Side-chain replacements in a minibinder against MacB

The starting design was an 88-residue minibinder modelled with its second and third helices lying against MacB, the bacterial macrolide export ATP-binding/permease protein. All structures and binding outcomes described here were computed, not measured.

Target sequence: MSLIRLEGIEKVYEMGAEQVRALDGVDLVIERGEYLAIMGPSGSGKSTLMNLLGCLDTPSAGTYLLNGTAVEKLDDEELAAIRNREIGFVFQTFNLLARTDAAQNVELPLIYAGVARRQRRELALRALDRVGLSDRVSHLPNELSGGQRQRVAIARALVNNPSILLADEPTGNLDSATSAEIMALFDDLHRAGNTVILVTHEPDIAAHASRRISLRDGKIVSDEREPAGA

Starting design: MTVEEYLRTLSQEEFADVLGELLFEIDDLEDEMRNRRLRRMVQKVFYRIVDIIFTGGIPQEILLEAHAQAKETIEFVKAQRANNGEDF

Computed backbone of the complex, before any changes:
């Protein structure tokens, strides 16, 4: 069945005496193995939608089924478990622990999942090998280039075999050549069967995805797919 | 300067590093545990810290609360180990 189903999703923030309606009725279905880009200008609701998809926040109204689970009904502990099991995050700012080496950073989701110490190390090293960093496993983030830091973050996102890879502006801090390398890695992950969701304002990055949606004023205003077999 | 006052001076990234060090300290203690109730208590702190590290953008008061919880948990577990090694 569908991996993600959003129906009538609204998100309202209370800002003192005012309300901000960041999402105003979003309907969206995402199937397994899709490569989706979410676009929109500042204030469009794209970051809010990313946070809801990533279970970092819950909707104010509507329903969100993730892999058959009704996310809008979960408490904080249940949401954290879903995030760990279902979602691999890749952030523009990497979000790596600066005093922790690459392998230890990759182990973090496995610690949460309760994987034994010996197995965590083994799995982390394999994930780093998949992103071409088998020779950097003991390096601290400040000993890595921006592209290498992002490869560590991608390995961390993959290590627990998530249902979704969710990338927030994943090339925003990288030069164009390094961006192309990181996007080639996402393309390979999608070809390997992963569901990839990119949040970006850059058309060249969004063009890697086979489906592109645009938000404006908290609503989806376009949803473009490449035709089957085209 | 109190611990809390010091922590309030940290950036999100610096605070995440502090929580990460506590996480690995707790992980070392948990690896040696055989008491299921104690282990379950420790795992709740794990969930919170790992979630905070991944989520980013967490309000400072939540970071401070997570730090206090982790420190209290570490001290409690160490006291249990000192008082009765067989029940640890």
């Amino acid at each position: 069945m569908s991996l993600i189903r959003l129906e009538g999703i609204e998100k309202v923030y209370e800002m003192g005496a005012e309300q901000v309606r960041a999402l105003d009725g979003v309907d969206l279905v995402i199937e397994r193995g899709e490569y989706l880009a979410i676009m929109g200008p500042s204030g469009s609701g794209k970051s809010t939608l990313m946070n809801l998809l990533g279970c970092l926040d819950t909707p104010s109204a509507g329903t969100y089924l993730l892999n058959g689970t009704a996310v809008e009904k979960l408490d904080d502990e249940e949401l954290a478990a879903i995030r760990n099991r279902e979602i691999g995050f890749v952030f523009q700012t990497f979000n790596l622990l600066a005093r922790t080496d690459a392998a230890q950073n990759v182990e973090l989701p496995l610690i949460y999942a309760g994987v034994a110490r010996r197995q965590r190390r083994e799995l982390a090293l394999r994930a780093l090998d998949r992103v071409g960093l088998s020779d950097r496993v003991s390096h601290l983030p400040n000993e890595l280039s921006g592209g290498q830091r992002q490869r560590v973050a991608i390995a961390r996102a993959l290590v627990n075999n998530p249902s979704i890879l969710l990338a927030d502006e994943p090339t925003g801090n990288l030069d164009s050549a390094t961006s192309a390398e990181i996007m080639a890695l996402f393309d390979d992950l999608h070809r390997a069967g992963n569901t990839v969701i990119l949040v970006t304002h850059e058309p060249d990055i969004a063009a890697h995805a086979s489906r592109r949606i645009s938000l404006r004023d908290g609503k989806i205003v376009s949803d473009e797919r490449e035709p089957a077999g085209a | 300067m109190t611990v809390e006052e010091y922590l309030r001076t940290l950036s999100q990234e610096e605070f995440a590093d502090v929580l990460g060090e506590l996480l690995f300290e707790i992980d070392d203690l948990e690896d040696e545990m055989r008491n299921r109730r104690l282990r379950r208590m420790v795992q709740k702190v794990f969930y919170r810290i790992v979630d905070i590290i991944f989520t980013g953008g967490i309000p400072q008061e939540i970071l401070l609360e997570a730090h206090a919880q982790a420190k209290e948990t570490i001290e409690f577990v160490k006291a249990q180990r000192a008082n009765n090694g067989e029940d640890f």

The binder's helix 2 presented acidic side chains to MacB's Arg99, Arg117 and Arg120, and set Phe24 against the target's Leu108 and Ile111. Helix 3 made mostly nonpolar contacts, along with a salt bridge from its Asp51 to MacB's Arg83.

The first variant was A16E+D27Y, on helix 2. Ala16 had grazed target Leu97, and Asp27 had formed a salt bridge with target Arg120. It was expected to be a much weaker binder than the start, and no reliable pose emerged. Losing the charge pair may have hurt, as may putting an acid beside a leucine, but the two effects could not be separated.

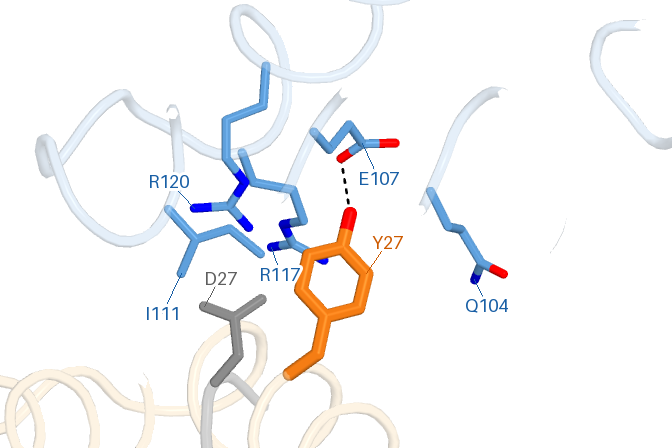
D27Y near target Ile111, Arg117 and Arg120, with the old side chain gray, the new one orange and target residues blue. These views use one predicted model apiece and draw its polar contacts as dashes; a bond that most other predictions lack is treated as absent in the text.

D17F+E21Q changed two acids facing a MacB loop. Asp17 had hydrogen-bonded to the backbone of target Ala98 and Arg99, while Glu21 had paired with that arginine's charge. A far weaker binder than the start was predicted, with no trustworthy placement. Phenylalanine cannot make those hydrogen bonds and glutamine is uncharged, so the hold on the loop was probably lost.

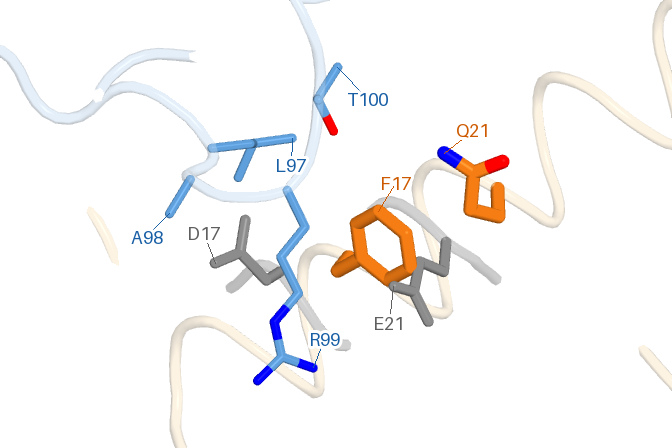
D17F+E21Q beside target Leu97, Ala98, Arg99 and Thr100.

L23F enlarged a helix 2 leucine that had just reached target Leu108. Expected binding was about the same, so the starting design remained the current lead. The ring rested on MacB's Leu108 and Ile111, but binder Phe54 lost contact with target Pro109 amid other small shifts, which may have cancelled any benefit.

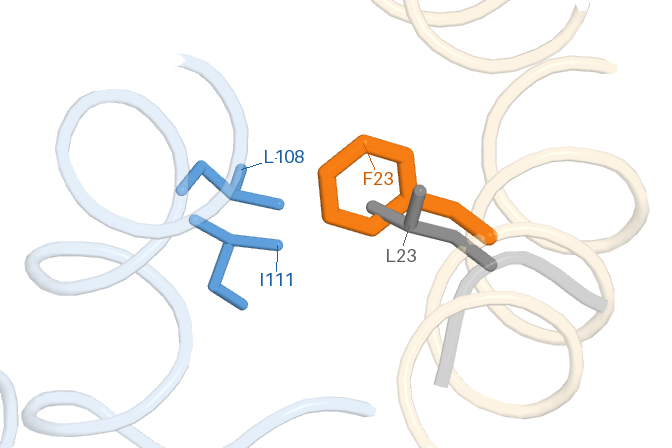
L23F with target Leu108 and Ile111.

T55I replaced a helix 3 threonine that had leaned on target Leu56. This variant was expected to be a stronger binder and became the current lead. Ile55 touched the same leucine, and an entirely nonpolar side chain presumably suited that partner better than one carrying a hydroxyl.

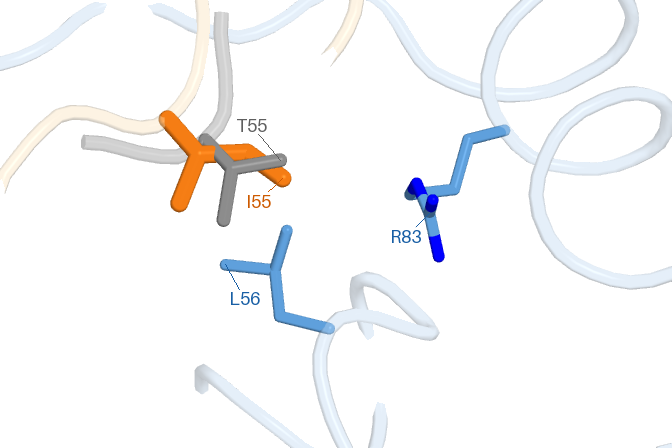
T55I next to target Leu56 and Arg83.

L23G removed the binder side chain that had brushed target Leu108. The prediction was for a much weaker binder than the current lead, without a dependable pose. So light a contact hardly explained the drop; more likely, glycine destabilized helix 2 or left a gap in the binder's own packing.

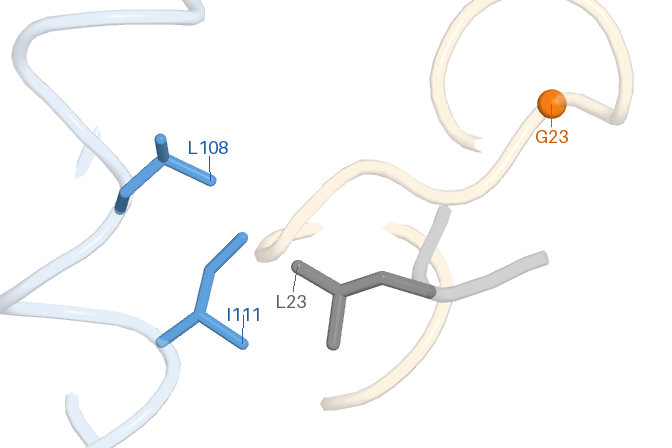
L23G overlaid on the earlier design's pose, near target Leu108 and Ile111.

D17W+F54Y involved both helices. Asp17 had held the backbone of MacB's Ala98 and Arg99. Phe54 had nestled against target Leu108, Pro109 and Arg156, its backbone hydrogen-bonded to target Asn95. The variant was expected to be a far weaker binder and could not be placed with confidence. Either losing the aspartate or pushing a hydroxyl into a largely nonpolar site could have been responsible.

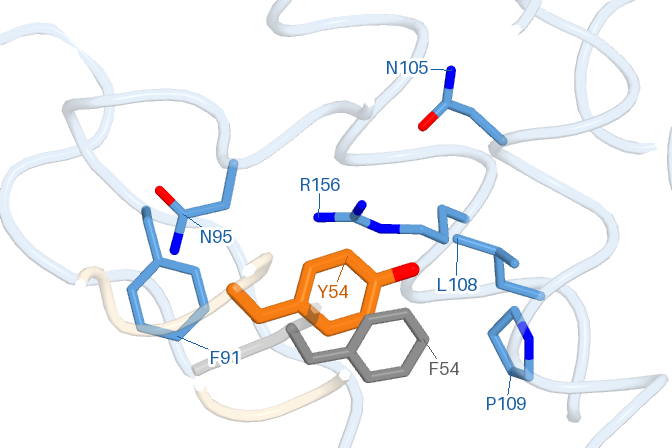
F54Y overlaid on the earlier design's pose, among target Asn95, Leu108, Pro109 and Arg156.

A16T+V18D+L23T altered three helix 2 residues that had only skimmed target Leu97, Arg99 and Leu108, respectively. Predicted binding fell sharply, and the binding mode was uncertain. Those faint contacts explained little, though threonine and aspartate are both mediocre helix formers and may have unsettled the fold.

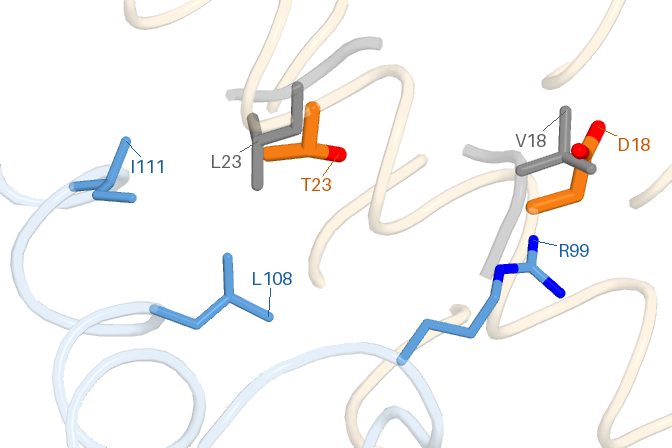
V18D+L23T with target Arg99, Leu108 and Ile111.

D31F replaced a helix 2 acid that lay at the fringe of target Arg117 in the current lead. The variant was expected to be neither stronger nor weaker and was not kept. Phe31 found no lasting partner on MacB, suggesting that this position contributed little.

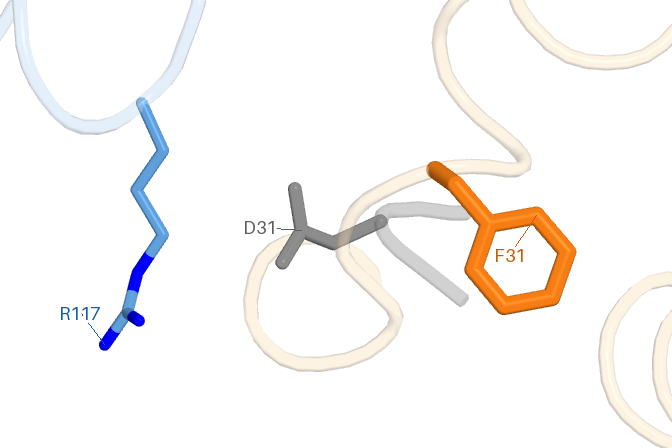
D31F near target Arg117.

In F24A+D31R+I55S, the old Phe24 had lain against target Thr100, Gln104, Leu108 and Ile111, Asp31 had grazed target Arg117, and Ile55 had met target Leu56. A much weaker binder was expected, and no convincing complex formed. Stripping nonpolar surface from both helices was a plausible cause, although repulsion between binder Arg31 and target Arg117 could have added to it.

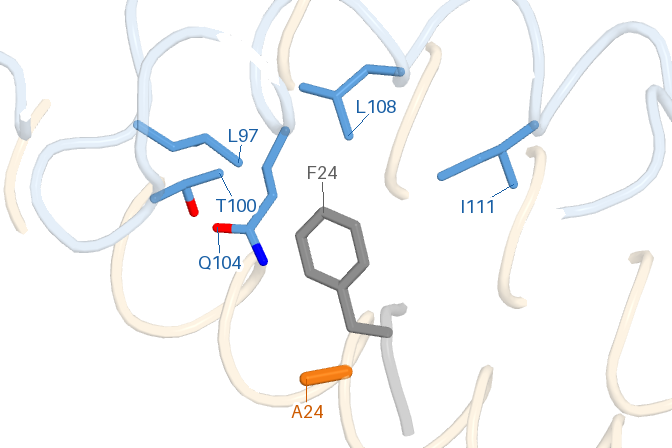
F24A facing target Thr100, Gln104, Leu108 and Ile111.

F24Y+Y47N+I53L changed the same phenylalanine plus two helix 3 residues, Tyr47 on target Tyr112 and Ile53 on target Leu97. It was expected to be a weaker binder than the current lead. Asn47 and Leu53 kept those partners. Tyr24 still touched MacB's Thr100 and hydrogen-bonded to the backbone of its Gln104, but left Leu108 and Ile111. That may have been a poor trade, though the other replacements could share the blame.

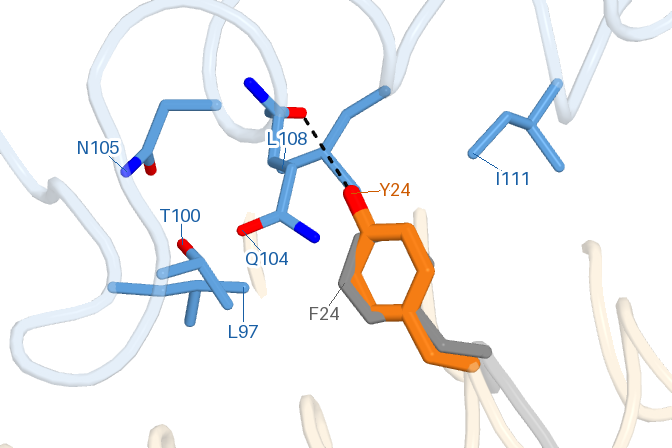
F24Y among target Thr100, Gln104, Leu108 and Ile111.

F24W+F54L replaced the two binder phenylalanines that met target Leu108, the first also touching MacB's Thr100, Gln104 and Ile111, the second its Pro109 and Arg156. Expected to be a much stronger binder, this variant became the current lead. Trp24 kept its neighbours and added a hydrogen bond to target Thr100, while Leu54 preserved the old side-chain contacts. Binder Val50 now reached target Leu108 and Ile111, and binder Ile55 reached target Arg83. Perhaps the smaller leucine let helix 3 settle closer, but neither replacement was tested alone.

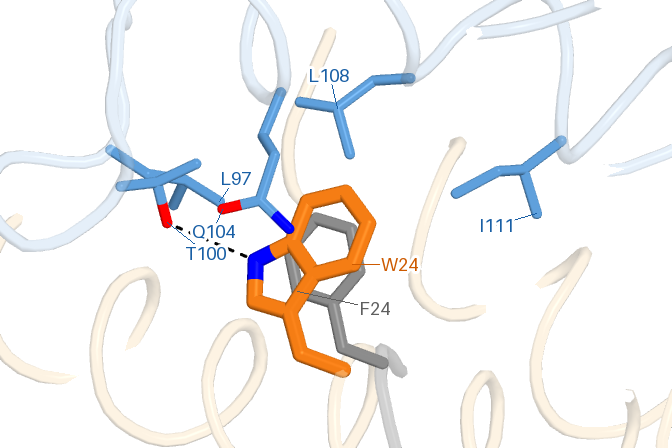
F24W with target Thr100, Gln104, Leu108 and Ile111.

Y47R exchanged the binder tyrosine that had rested on target Tyr112. A stronger binder was predicted, and the replacement was carried forward. Arg47 still lay along that tyrosine and also hydrogen-bonded to its backbone, while binder Gln43 gained bonds to the backbone of target Ile111 and Tyr112. Arginine's long stem and hydrogen-donating tip probably suited the exposed carbonyls at the end of this MacB helix.

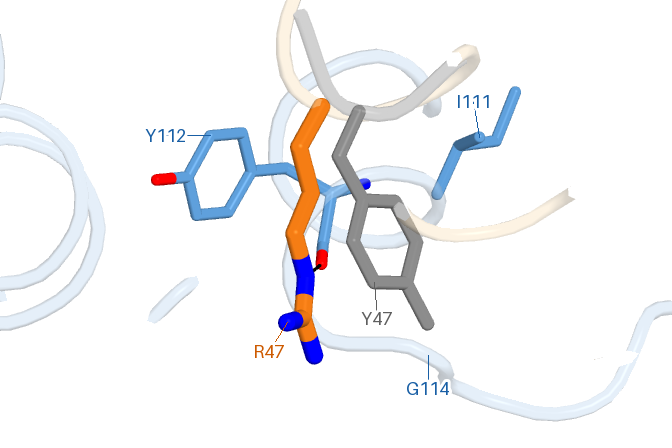
Y47R beside target Ile111, Tyr112 and Gly114.

V50E put an acid where a helix 3 valine had contacted target Leu108, Ile111 and Tyr112. The result was expected to be a weaker binder. Glu50 formed a salt bridge with target Arg83, but the pose shifted, and binder Gln43 and Arg47 lost hydrogen bonding to the target backbone. The new charge pair apparently did not repay the disrupted packing.

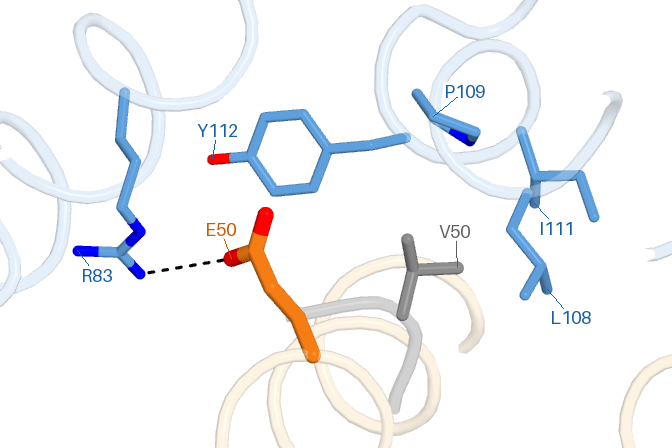
V50E with target Arg83, Leu108, Ile111 and Tyr112.

Q43R lengthened the helix 3 residue bonded to the backbone of target Ile111 and Tyr112. Expected binding was essentially unchanged, and the current lead stayed. Arg43 bonded only to the tyrosine's backbone, so one donor seemed simply to stand in for another.

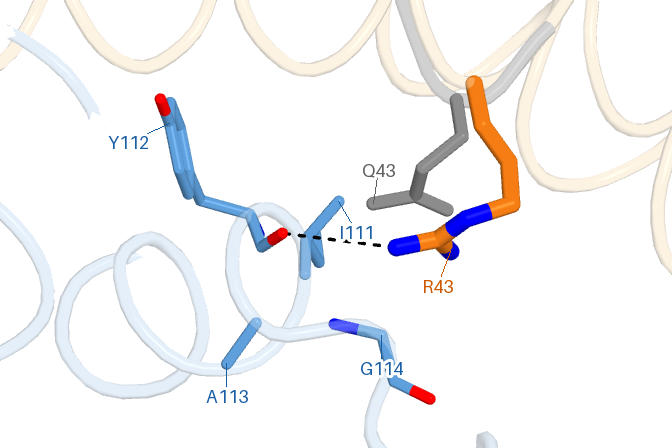
Q43R near target Ile111, Tyr112, Ala113 and Gly114.

W24F+Q43R+F46I combined that replacement with changes to Trp24, which had hydrogen-bonded to target Thr100, and to helix 3's Phe46, which had touched target Ile111. This variant was expected to be a stronger binder and took over as the current lead. Phe24 lay against MacB's Leu97, Thr100, Gln104 and Ile111, Ile46 kept its partner, and Arg43 bonded to the backbone of target Ile111 and Tyr112, while binder Arg47 lost its bond there. Since Q43R alone had been neutral, the smaller side chains at 24 and 46 may have improved the fit, possibly in concert with the arginine.

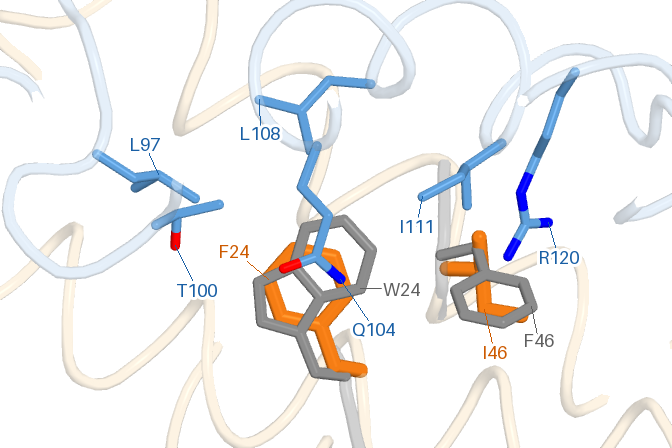
W24F+F46I around target Leu97, Thr100, Leu108 and Ile111.

E21D+R43M shortened the acid paired with target Arg99 and replaced the arginine bonded to the backbone of target Ile111 and Tyr112. A comparable binder was predicted, and neither replacement was retained. Asp21 kept the salt bridge, whereas Met43 made only glancing contact. Binder Arg47 regained its bond to target Tyr112, which may have compensated.

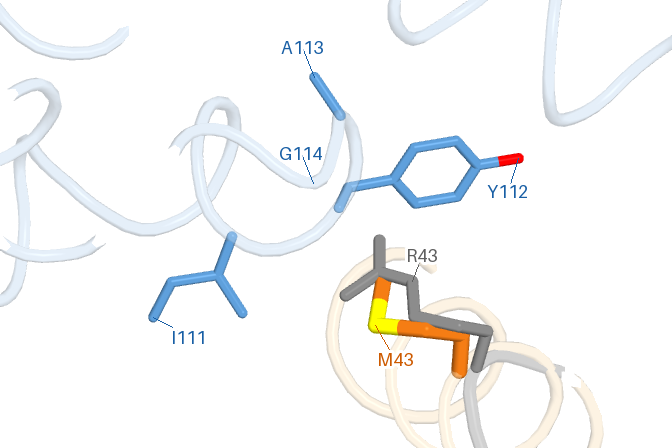
R43M beside target Ile111, Tyr112 and Gly114.

E30F+H67Y changed residues on helices 2 and 4, neither in sustained contact with MacB. The variant was expected to bind about as well as the current lead and was set aside. Neither new ring engaged the target, which probably explained the indifference.

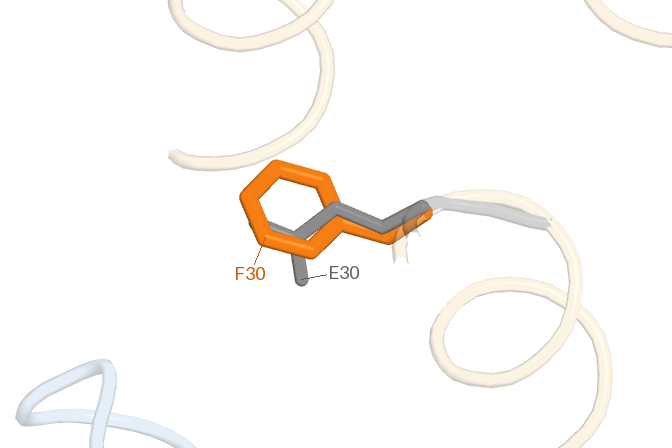
E30F on the binder, with no target residue close enough to draw.

The best design overall carried Q43R+F46I+Y47R+F54L+T55I, with position 24 back at phenylalanine. It had a confidently modelled interface and was expected to be a much stronger binder than the start.

Final design: MTVEEYLRTLSQEEFADVLGELLFEIDDLEDEMRNRRLRRMVRKVIRRIVDIILIGGIPQEILLEAHAQAKETIEFVKAQRANNGEDF

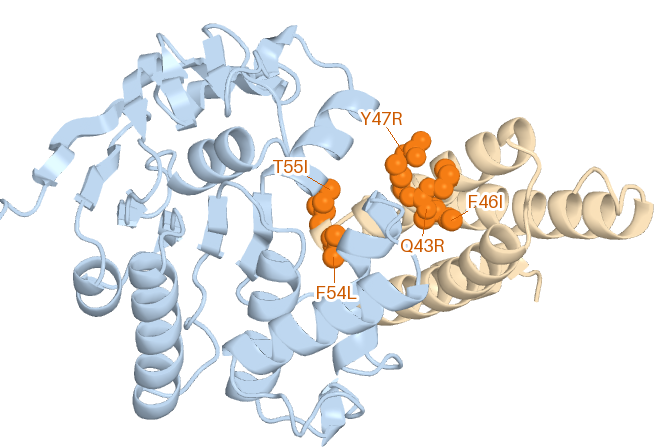
The final complex, with MacB pale blue, the binder pale orange and side chains that differ from the start as orange spheres.

The predictions favored a nonpolar core over MacB's Leu97, Leu108, Pro109, Ile111 and Tyr112. On the binder, that meant phenylalanine or tryptophan at 24 and aliphatic side chains at 46, 50, 53 and 54, with isoleucine at 55 against target Leu56. Several of these preferences rested on combined replacements.

Around that core, the favored designs kept Asp17 on the backbone of target Ala98 and Arg99, and acids at 21, 27, 28 and 51 facing the target's arginines. They also offered a long hydrogen-bond donor from 43 or 47 to the backbone around target Tyr112. Binder positions 30, 31 and 67 tolerated aromatic rings, and 23 accepted leucine or phenylalanine. The predictions disfavored glycine at 23 and an acid at 50 and, less certainly because other replacements came along, removing the acids at 17, 21 or 27, shrinking 24 or 55, or placing tyrosine at 24 or 54.